Nanobody designs against a Henriciella DUF3892 protein

The target is a DUF3892 domain-containing protein from Henriciella, and the sequence used may be just one domain of it.

Target: MMKARQVKWVERNETDPHRRISRLGGDDFTHTVLEAIMNVHHGECRYWMIYQGAPVWIVLDTRPGAAYLRTEFDAGEPDMLLSLPGETKAR

Starting nanobody: QVQLQESGGGLVQAGGSLRLSCAASGRKSDFSAIGWFRQAPGKEREFVATVMISEGIIVYADFVKGRFTLSRDNAKNMVYLQMNSLKPEDTAVYYCGAPGGTGASWGGKAVKYWGQGTQVTVSS

Backbone model:
């Protein structure tokens, strides 16, 4: 059974240029980025966020050296995801 | 292009129910991600519920959980919002909206097509 989870915050990963997010979460969950990638890849979970008042899907993408997450409308870099506040400010 | 028409609003007592309808017309590729939004007086318009069409997955805003149910009738190009256990804070103009284009989701941009809105008023 697939779960759809709203992502409300991200923790930035300042040391990995291939995965610029280390963790993400919402009201009732925290997942590492690798956990989230595996959840999407295996169909265990879908993730979405609100951007400018509307929901968008978070999808799996690949680049040389890494799988990573972005929104379906990001142009490669996960700029919409990176616009989310950090965990302590999401409250 | 795409035209959206809401209906089913009205006055209801707290704890009551209403069913909103959104009739869509125009290019069928633009109907794939129709959702519901609302705007209370003096507030910003906010997301309520949408169908994320590619697998029929439905997402709801946190405040809705358990009280509202979105459904669709693809043969009739209709999207419905069943609202139960209504509270006075649910009072708002309810809009259906569509993102435009051929995408299956909203695309990170503002909603492109709005209906005219239907008033829901919940009295205490």
């Amino acid at each position: 059974m697939m779960k759809a989870r709203q992502v409300k915050w991200v923790e930035r990963n300042e040391t990995d240029p291939h995965r610029r997010i280390s963790r993400l979460g919402g009201d009732d969950f925290t997942h590492t980025v690798l956990e989230a990638i595996m959840n999407v890849h295996h169909g265990e979970c879908r993730y979405w966020m609100i951007y400018q008042g509307a929901p968008v899907w978070i999808v799996l993408d690949t680049r040389p050296g890494a799988a990573y997450l972005r929104t379906e409308f990001d142009a490669g870099e996960p700029d919409m995801l990176l616009s989310l506040p950090g965990e302590t400010k999401a409250r | 292009q795409v035209q959206l028409q809401e209906s089913g609003g009205g006055l209801v007592q707290a704890g009551g129910s209403l069913r909103l309808s959104c009739a869509a017309s125009g290019r069928k590729s633009d109907f794939s991600a129709i959702g519901w939004f609302r705007q209370a007086p003096g507030k910003e318009r906010e997301f309520v519920a949408t169908v994320m069409i590619s697998e029929g997955i439905i997402v709801y805003a946190d405040f809705v959980k358990g009280r509202f149910t979105l459904s669709r009738d693809n043969a009739k190009n209709m999207v419905y919002l069943q609202m139960n256990s209504l509270k006075p804070e649910d009072t708002a103009v309810y809009y259906c909206g569509a993102p435009g284009g051929t995408g299956a989701s909203w695309g990170g941009k503002a909603v492109k097509y709005w209906g005219q809105g239907t008033q829901v008023t919940v009295s205490s």

The site is built from strands and adjoining loops, with hydrophobic residues such as the target's Trp48, Pro55, Trp57 and Phe73 alongside charged ones such as Lys8, Arg46 and Glu72. Numbering is sequential along each chain and follows no antibody scheme. All structures and binding effects here are model predictions, not experimental findings.

Edits are always to the binder, and each design is compared with its parent, the best design so far. The starting nanobody has no reliable modelled position on the target, so its residues have no contacts to assign.

The first design changes Val59 to Pro in CDR2, with Ser105 to Asp and Gly107 to Ser in CDR3. Against the target, it is predicted to perform worse than the parent. It finds no dependable pose either, so contacts cannot explain the drop.

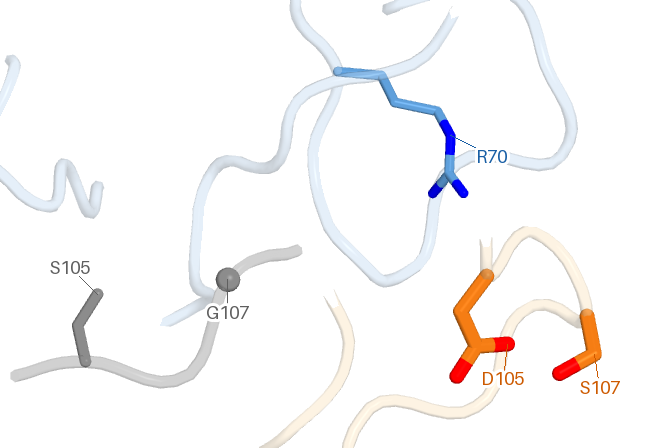
Ser105 to Asp and Gly107 to Ser near target Arg70, with the old binder laid onto the new pose, old side chains gray, new ones orange and target residues blue. In every panel, a dashed line is a polar contact in that particular model; a bond that most other predictions lack is treated as absent in the text.

Ser105 to Asp is tried again, now with Val59 to Leu and, in CDR3, Gly108 to Asp. The short version is likely worse binding. The edits add negative charge to CDR3, but the placement stays uncertain and no partner for that charge can be identified.

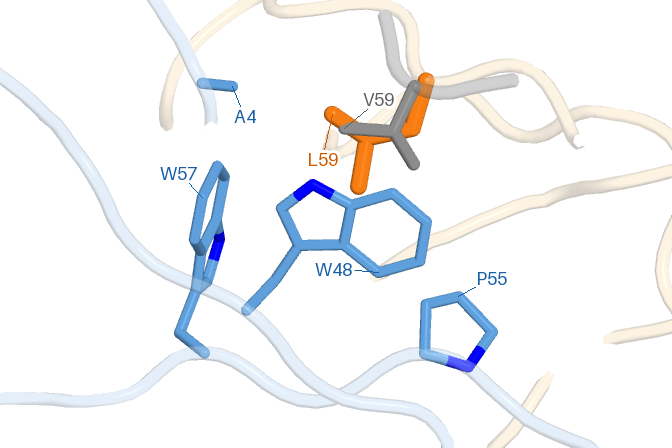
Val59 to Leu with target Ala4, Trp48, Pro55 and Trp57.

The next design combines Val59 to Trp with the CDR3 edits Trp106 to Tyr and Gly107 to Met. It is modelled as a worse binder than the parent. Extra hydrophobic bulk at 59 and 107 brings no settled interface in this combination.

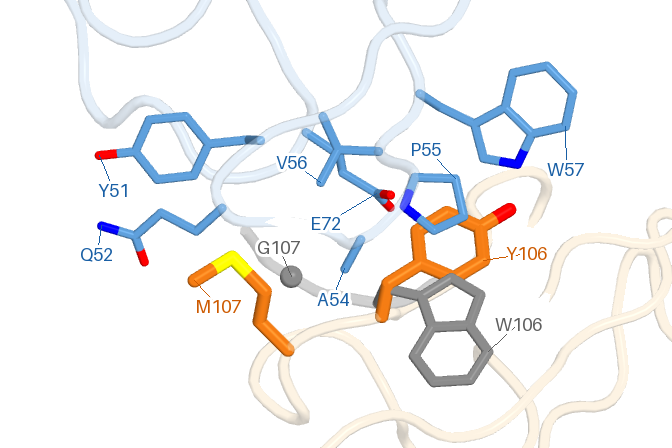
Trp106 to Tyr and Gly107 to Met with target Tyr51, Pro55, Val56 and Trp57.

Ser54 to Lys in CDR2 and Ser105 to Arg in CDR3 add positive charge, accompanied by Gly108 to Ser. In the predictions, this seems to hurt binding. The binder's position remains unresolved, leaving the cause open.

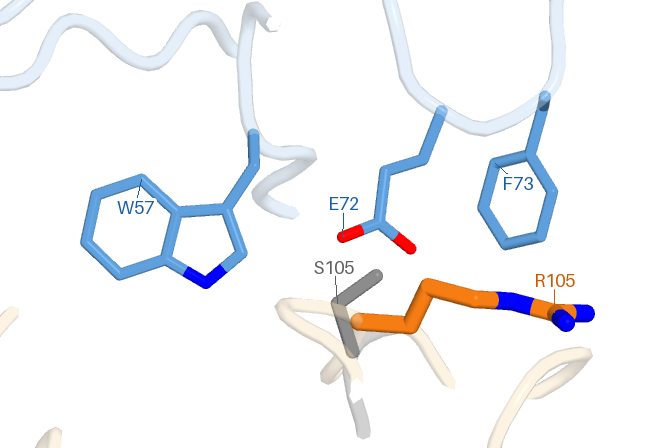
Ser105 to Arg with target Trp57, Glu72 and Phe73.

Another design makes Ser54 to Glu, Ser105 to Ala and, further along CDR3, Lys109 to Arg. Its computed performance is on a par with the parent, which is kept. Neither has a trustworthy pose, so the tie says little about what these positions tolerate in a formed interface.

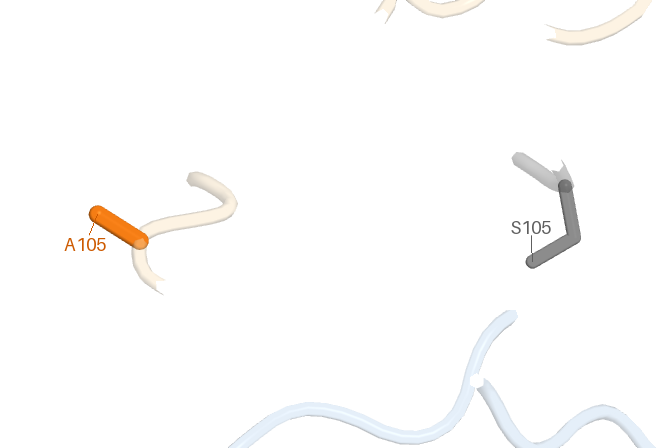
Ser105 to Ala, with the old binder laid onto the new pose and no target residue close enough to draw.

Thr50 to Ile, Ser54 to Phe and Glu55 to Arg all fall in CDR2. The forecast is worse binding. The loop becomes more hydrophobic and reverses a charge, but no clear docking emerges to show which change matters.

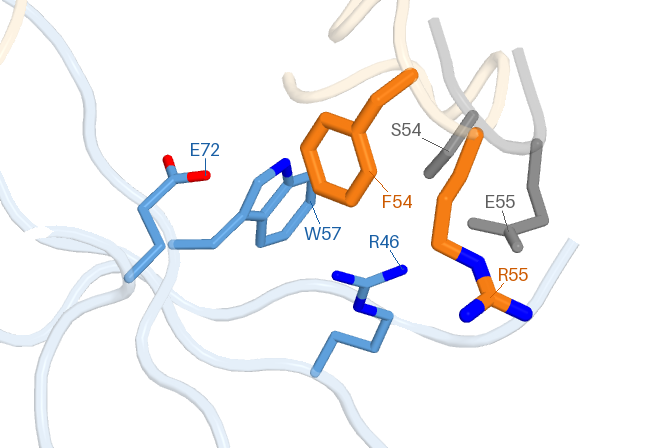
Glu55 to Arg and Ser54 to Phe with target Arg46, Trp57 and Glu72.

Val59 to Phe and Ser105 to Phe put an aromatic ring in each of the two loops, alongside Gly108 to Asn. This variant is expected to be a worse binder than the parent. Such rings could in principle suit a hydrophobic site, yet the model still cannot place the binder with confidence.

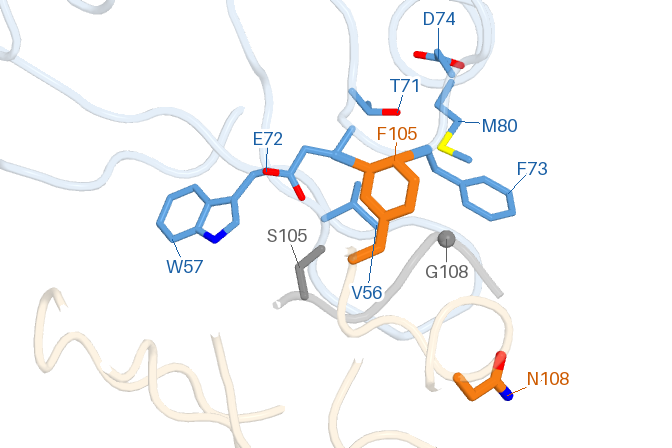
Ser105 to Phe and Gly108 to Asn with target Val56, Trp57, Glu72 and Phe73.

Ser54 to Gly, Trp106 to Phe and Lys109 to Glu are then made on the starting sequence. Together they seem to help predicted binding, and this design becomes the parent. A defined pose appears, in which the binder's Phe106 rests against target Pro55 and forms a backbone-to-backbone hydrogen bond with it. The smaller ring may fit there more easily, though Tyr at 106, with different companion edits, does not give such a pose. Gly54 and Glu109 make no lasting target contact, but could act through loop shape or charge, so the credit belongs to the set.

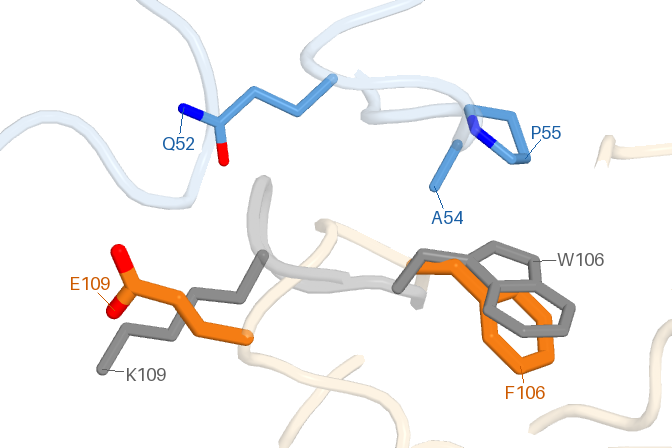
Trp106 to Phe and Lys109 to Glu with target Gln52, Ala54 and Pro55.

Ala104 to Ser, Gly107 to Thr and Ala110 to Ser add hydroxyls to CDR3. In the parent, the Ala104 backbone hydrogen bonds to target Trp57 and Glu72, Gly107 grazes target Ala54, Pro55, Val56 and Phe73, and Ala110 lies against that same Phe73. The design is predicted to perform worse than the parent.

The pose shifts. Ser104 only brushes its former partners, Thr107 meets target Ala54, and Ser110 stays on target Phe73. The binder's Phe47 trades target Trp48 and Ile50 for Ala54, and its Val59 gains target Pro55, while its Asp62 loses a salt bridge to target Lys8. The new packing apparently fails to repay what is lost.

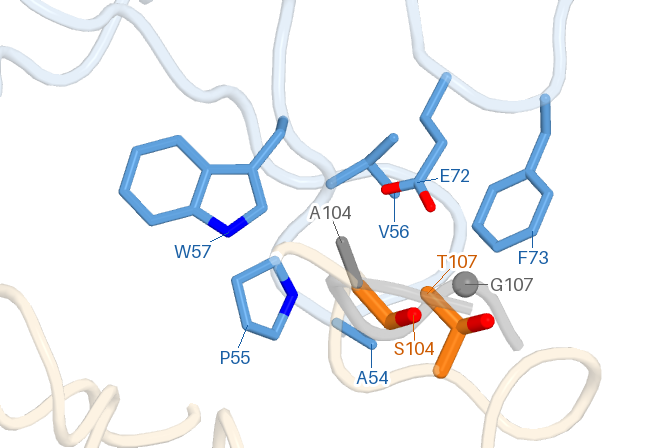
Gly107 to Thr and Ala104 to Ser with target Ala54, Trp57, Glu72 and Phe73.

The following design makes Gly56 to Met in CDR2, Ala104 to Tyr and Phe106 to Val. Gly56 has no regular partner, while Ala104 bonds to target Trp57 and Glu72, and Phe106 holds target Pro55. The likely result is worse binding. The pose becomes unreliable, perhaps because Tyr crowds a close backbone approach or Val offers the proline less surface than a flat ring does.

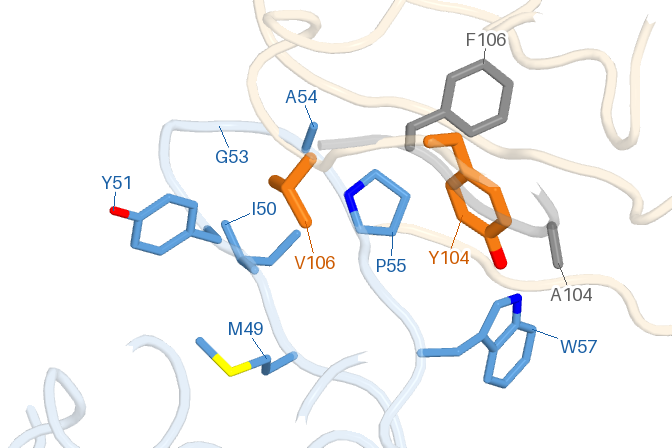
Ala104 to Tyr and Phe106 to Val, laid onto the earlier design's pose, with target Ile50, Tyr51, Pro55 and Trp57.

Ile57 to Val and Val59 to Tyr in CDR2 come with Ser105 to Ala. The binder's Ile57 contacts target Met2, Arg46 and Trp57, and its Val59 sits on target Trp48 and Trp57. Ser105 lies against target Val56 and hydrogen bonds to target Glu72 and the Trp57 backbone. The variant is modelled as a far worse binder than the parent, and its placement is no longer dependable. Ala cannot make the serine's side-chain bonds, and Tyr may be too large beside the tryptophans.

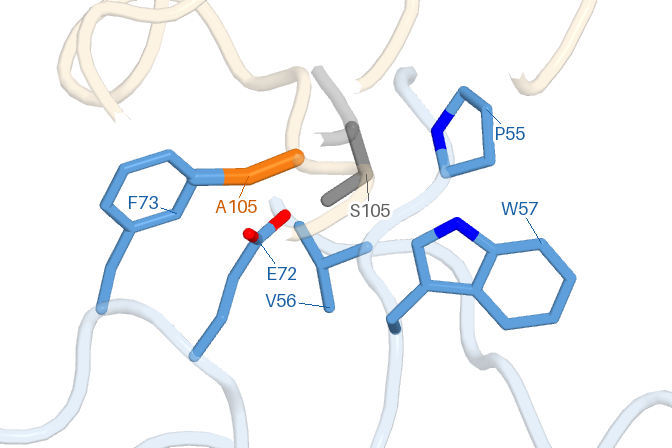
Ser105 to Ala with target Pro55, Val56, Trp57, Glu72 and Phe73.

Ser105 to Tyr changes the same hydrogen-bonding residue, together with Thr50 to Ser and Gly108 to Arg. Thr50 has only slight contact with target Pro55, as does Gly108 with target Tyr51. These edits seem to hurt predicted binding badly, and no firm pose remains. Tyr keeps a hydroxyl but carries it much farther from the backbone, probably beyond the serine's partners.

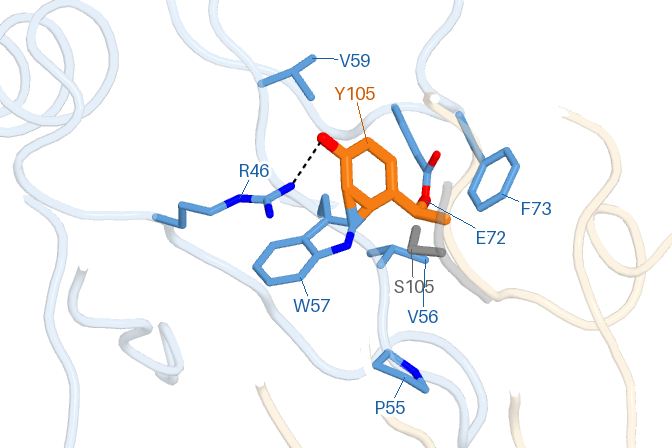
Ser105 to Tyr with target Val56, Trp57, Glu72 and Phe73.

Gly107 to Phe, Gly108 to Ala and Ala110 to Val enlarge small CDR3 residues. The glycines skim the target around Tyr51 and Ala54 to Val56, and Ala110 touches target Phe73. Computed performance is far worse than the parent's, with no convincing docking. Light contact need not mean spare room, and the glycines may allow a bend that larger residues resist.

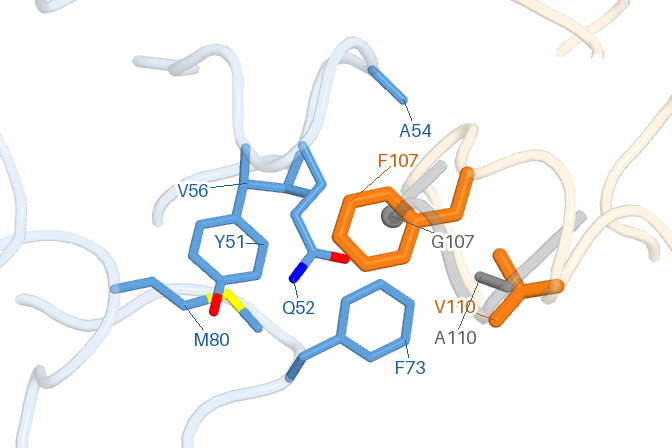
Gly107 to Phe and Ala110 to Val with target Tyr51, Ala54, Val56 and Phe73.

Next come Gly56 to Asp, Ile57 to Leu and, in CDR3, Gly100 to Arg. Neither glycine has a persistent target contact, while Ile57 meets target Met2, Arg46 and Trp57. The prediction is far better binding, and this design becomes the parent.

Leu57 keeps target Met2 and Arg46 but lets go of the tryptophan. The binder's Thr50 and framework Phe37 now pack against target Pro55, while Asp56 and Arg100 form no stable contacts with the target. Closer seating around the proline may contribute, but the contacts do not fully explain so large a gain, and no edit is tested alone.

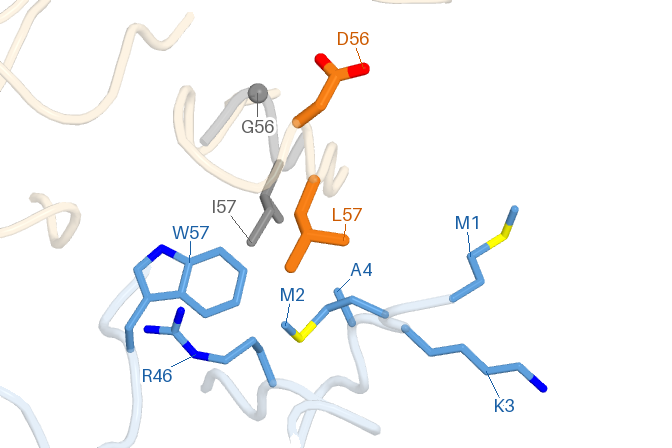
Ile57 to Leu and Gly56 to Asp with target Met2, Lys3, Arg46 and Trp57.

On this parent, CDR3 receives Gly103 to Ile, Ala104 to Lys and Ala110 to Ser. Gly103 grazes target Glu72, the Ala104 backbone bonds to it, and Ala110 rests on target Phe73. The variant is expected to be a far worse binder than the parent.

Ile103 only skims target Glu72 and Phe73, and Ser110 keeps the Phe73 contact. Lys104 bonds through its backbone to target Trp57 and Glu72, without a salt bridge. The binder's Thr50 loses its packing on target Pro55, which hints at poorer seating, though these modest changes leave the size of the drop unexplained.

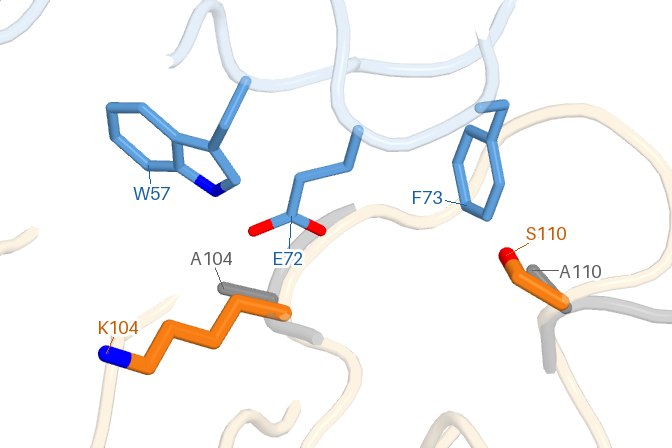
Ala104 to Lys and Ala110 to Ser with target Trp57, Glu72 and Phe73.

Thr50 to Asn, Val59 to Pro and Ser105 to His each alter an interface residue. Thr50 lies on target Pro55 and Val59 on target Trp48 and Trp57. Ser105 nestles among target Val56, Glu72 and Phe73, bonding to Glu72 and the Trp57 backbone. In the model, the edits seem to hurt binding severely, and the pose loses definition. Pro may distort the backbone, Asn is a more polar neighbour for the target's proline, and His may not fit the serine's space.

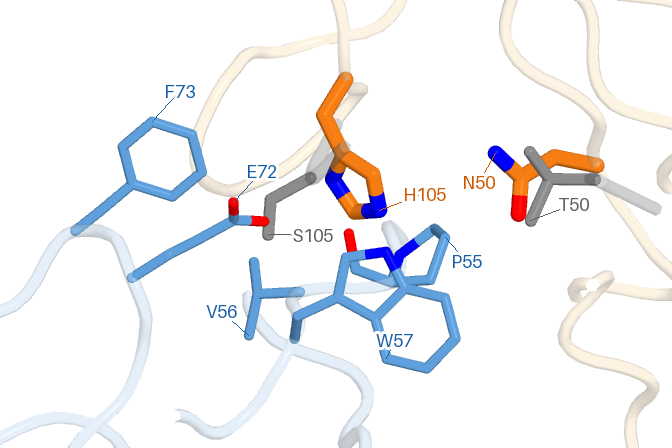
Ser105 to His and Thr50 to Asn with target Pro55, Val56, Trp57, Glu72 and Phe73.

Leu57 to Phe, Ser105 to Asn and Ala110 to Lys replace the residues that meet, respectively, target Met2 and Arg46, the target's surface around Glu72, and target Phe73. The design is predicted to perform far worse than the parent and cannot be placed reliably. Asn can hydrogen bond but has a different reach from Ser, and all the new side chains are larger, so crowding is plausible.

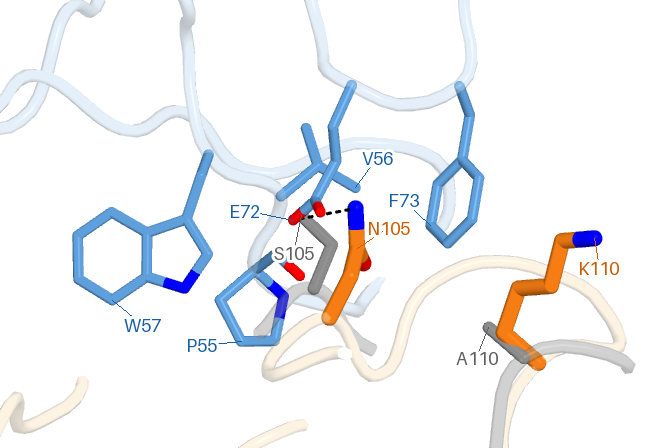
Ser105 to Asn and Ala110 to Lys with target Val56, Trp57, Glu72 and Phe73.

The best design overall carries Ser54 to Gly, Trp106 to Phe and Lys109 to Glu, followed by Gly56 to Asp, Ile57 to Leu and Gly100 to Arg. It is predicted to bind far better than the start, with moderate confidence in the interface.

Final nanobody: QVQLQESGGGLVQAGGSLRLSCAASGRKSDFSAIGWFRQAPGKEREFVATVMIGEDLIVYADFVKGRFTLSRDNAKNMVYLQMNSLKPEDTAVYYCGAPRGTGASFGGEAVKYWGQGTQVTVSS

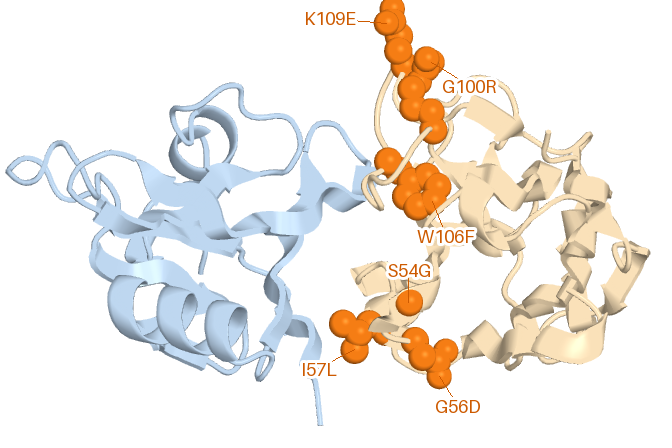
The whole final complex, with the target pale blue, the binder pale orange and side chains that differ from the start as orange spheres.

The predictions favor a binder that surrounds target Pro55 with Phe37, Phe47, Thr50 and Phe106, the last also bonding backbone to backbone. They favor hydrophobic cover nearby, with binder Phe47 on target Trp48 and Ile50, Val59 on Trp48 and Trp57, Met52 on Trp57, and Leu57 on Met2 and Arg46. Acidic side chains complete the interface, with binder Glu55 pairing with target Arg46 and binder Asp62 with target Lys8, although Asp62 also sits near the like charge of target Asp27.

Around target Glu72 and Phe73, the predictions favor small residues: Ala104 bonding through its backbone, Ser105 with a short hydroxyl that reaches Glu72 and the target's Trp57 backbone, and Ala110 against Phe73. Once a pose exists, every design that replaces binder Ser105 or Val59 loses it, and every design that enlarges Gly103, Ala104, Gly107, Gly108 or Ala110 is predicted to bind worse. Those changes are the ones to avoid, bearing in mind that each comes with other edits and none is individually shown to be the cause.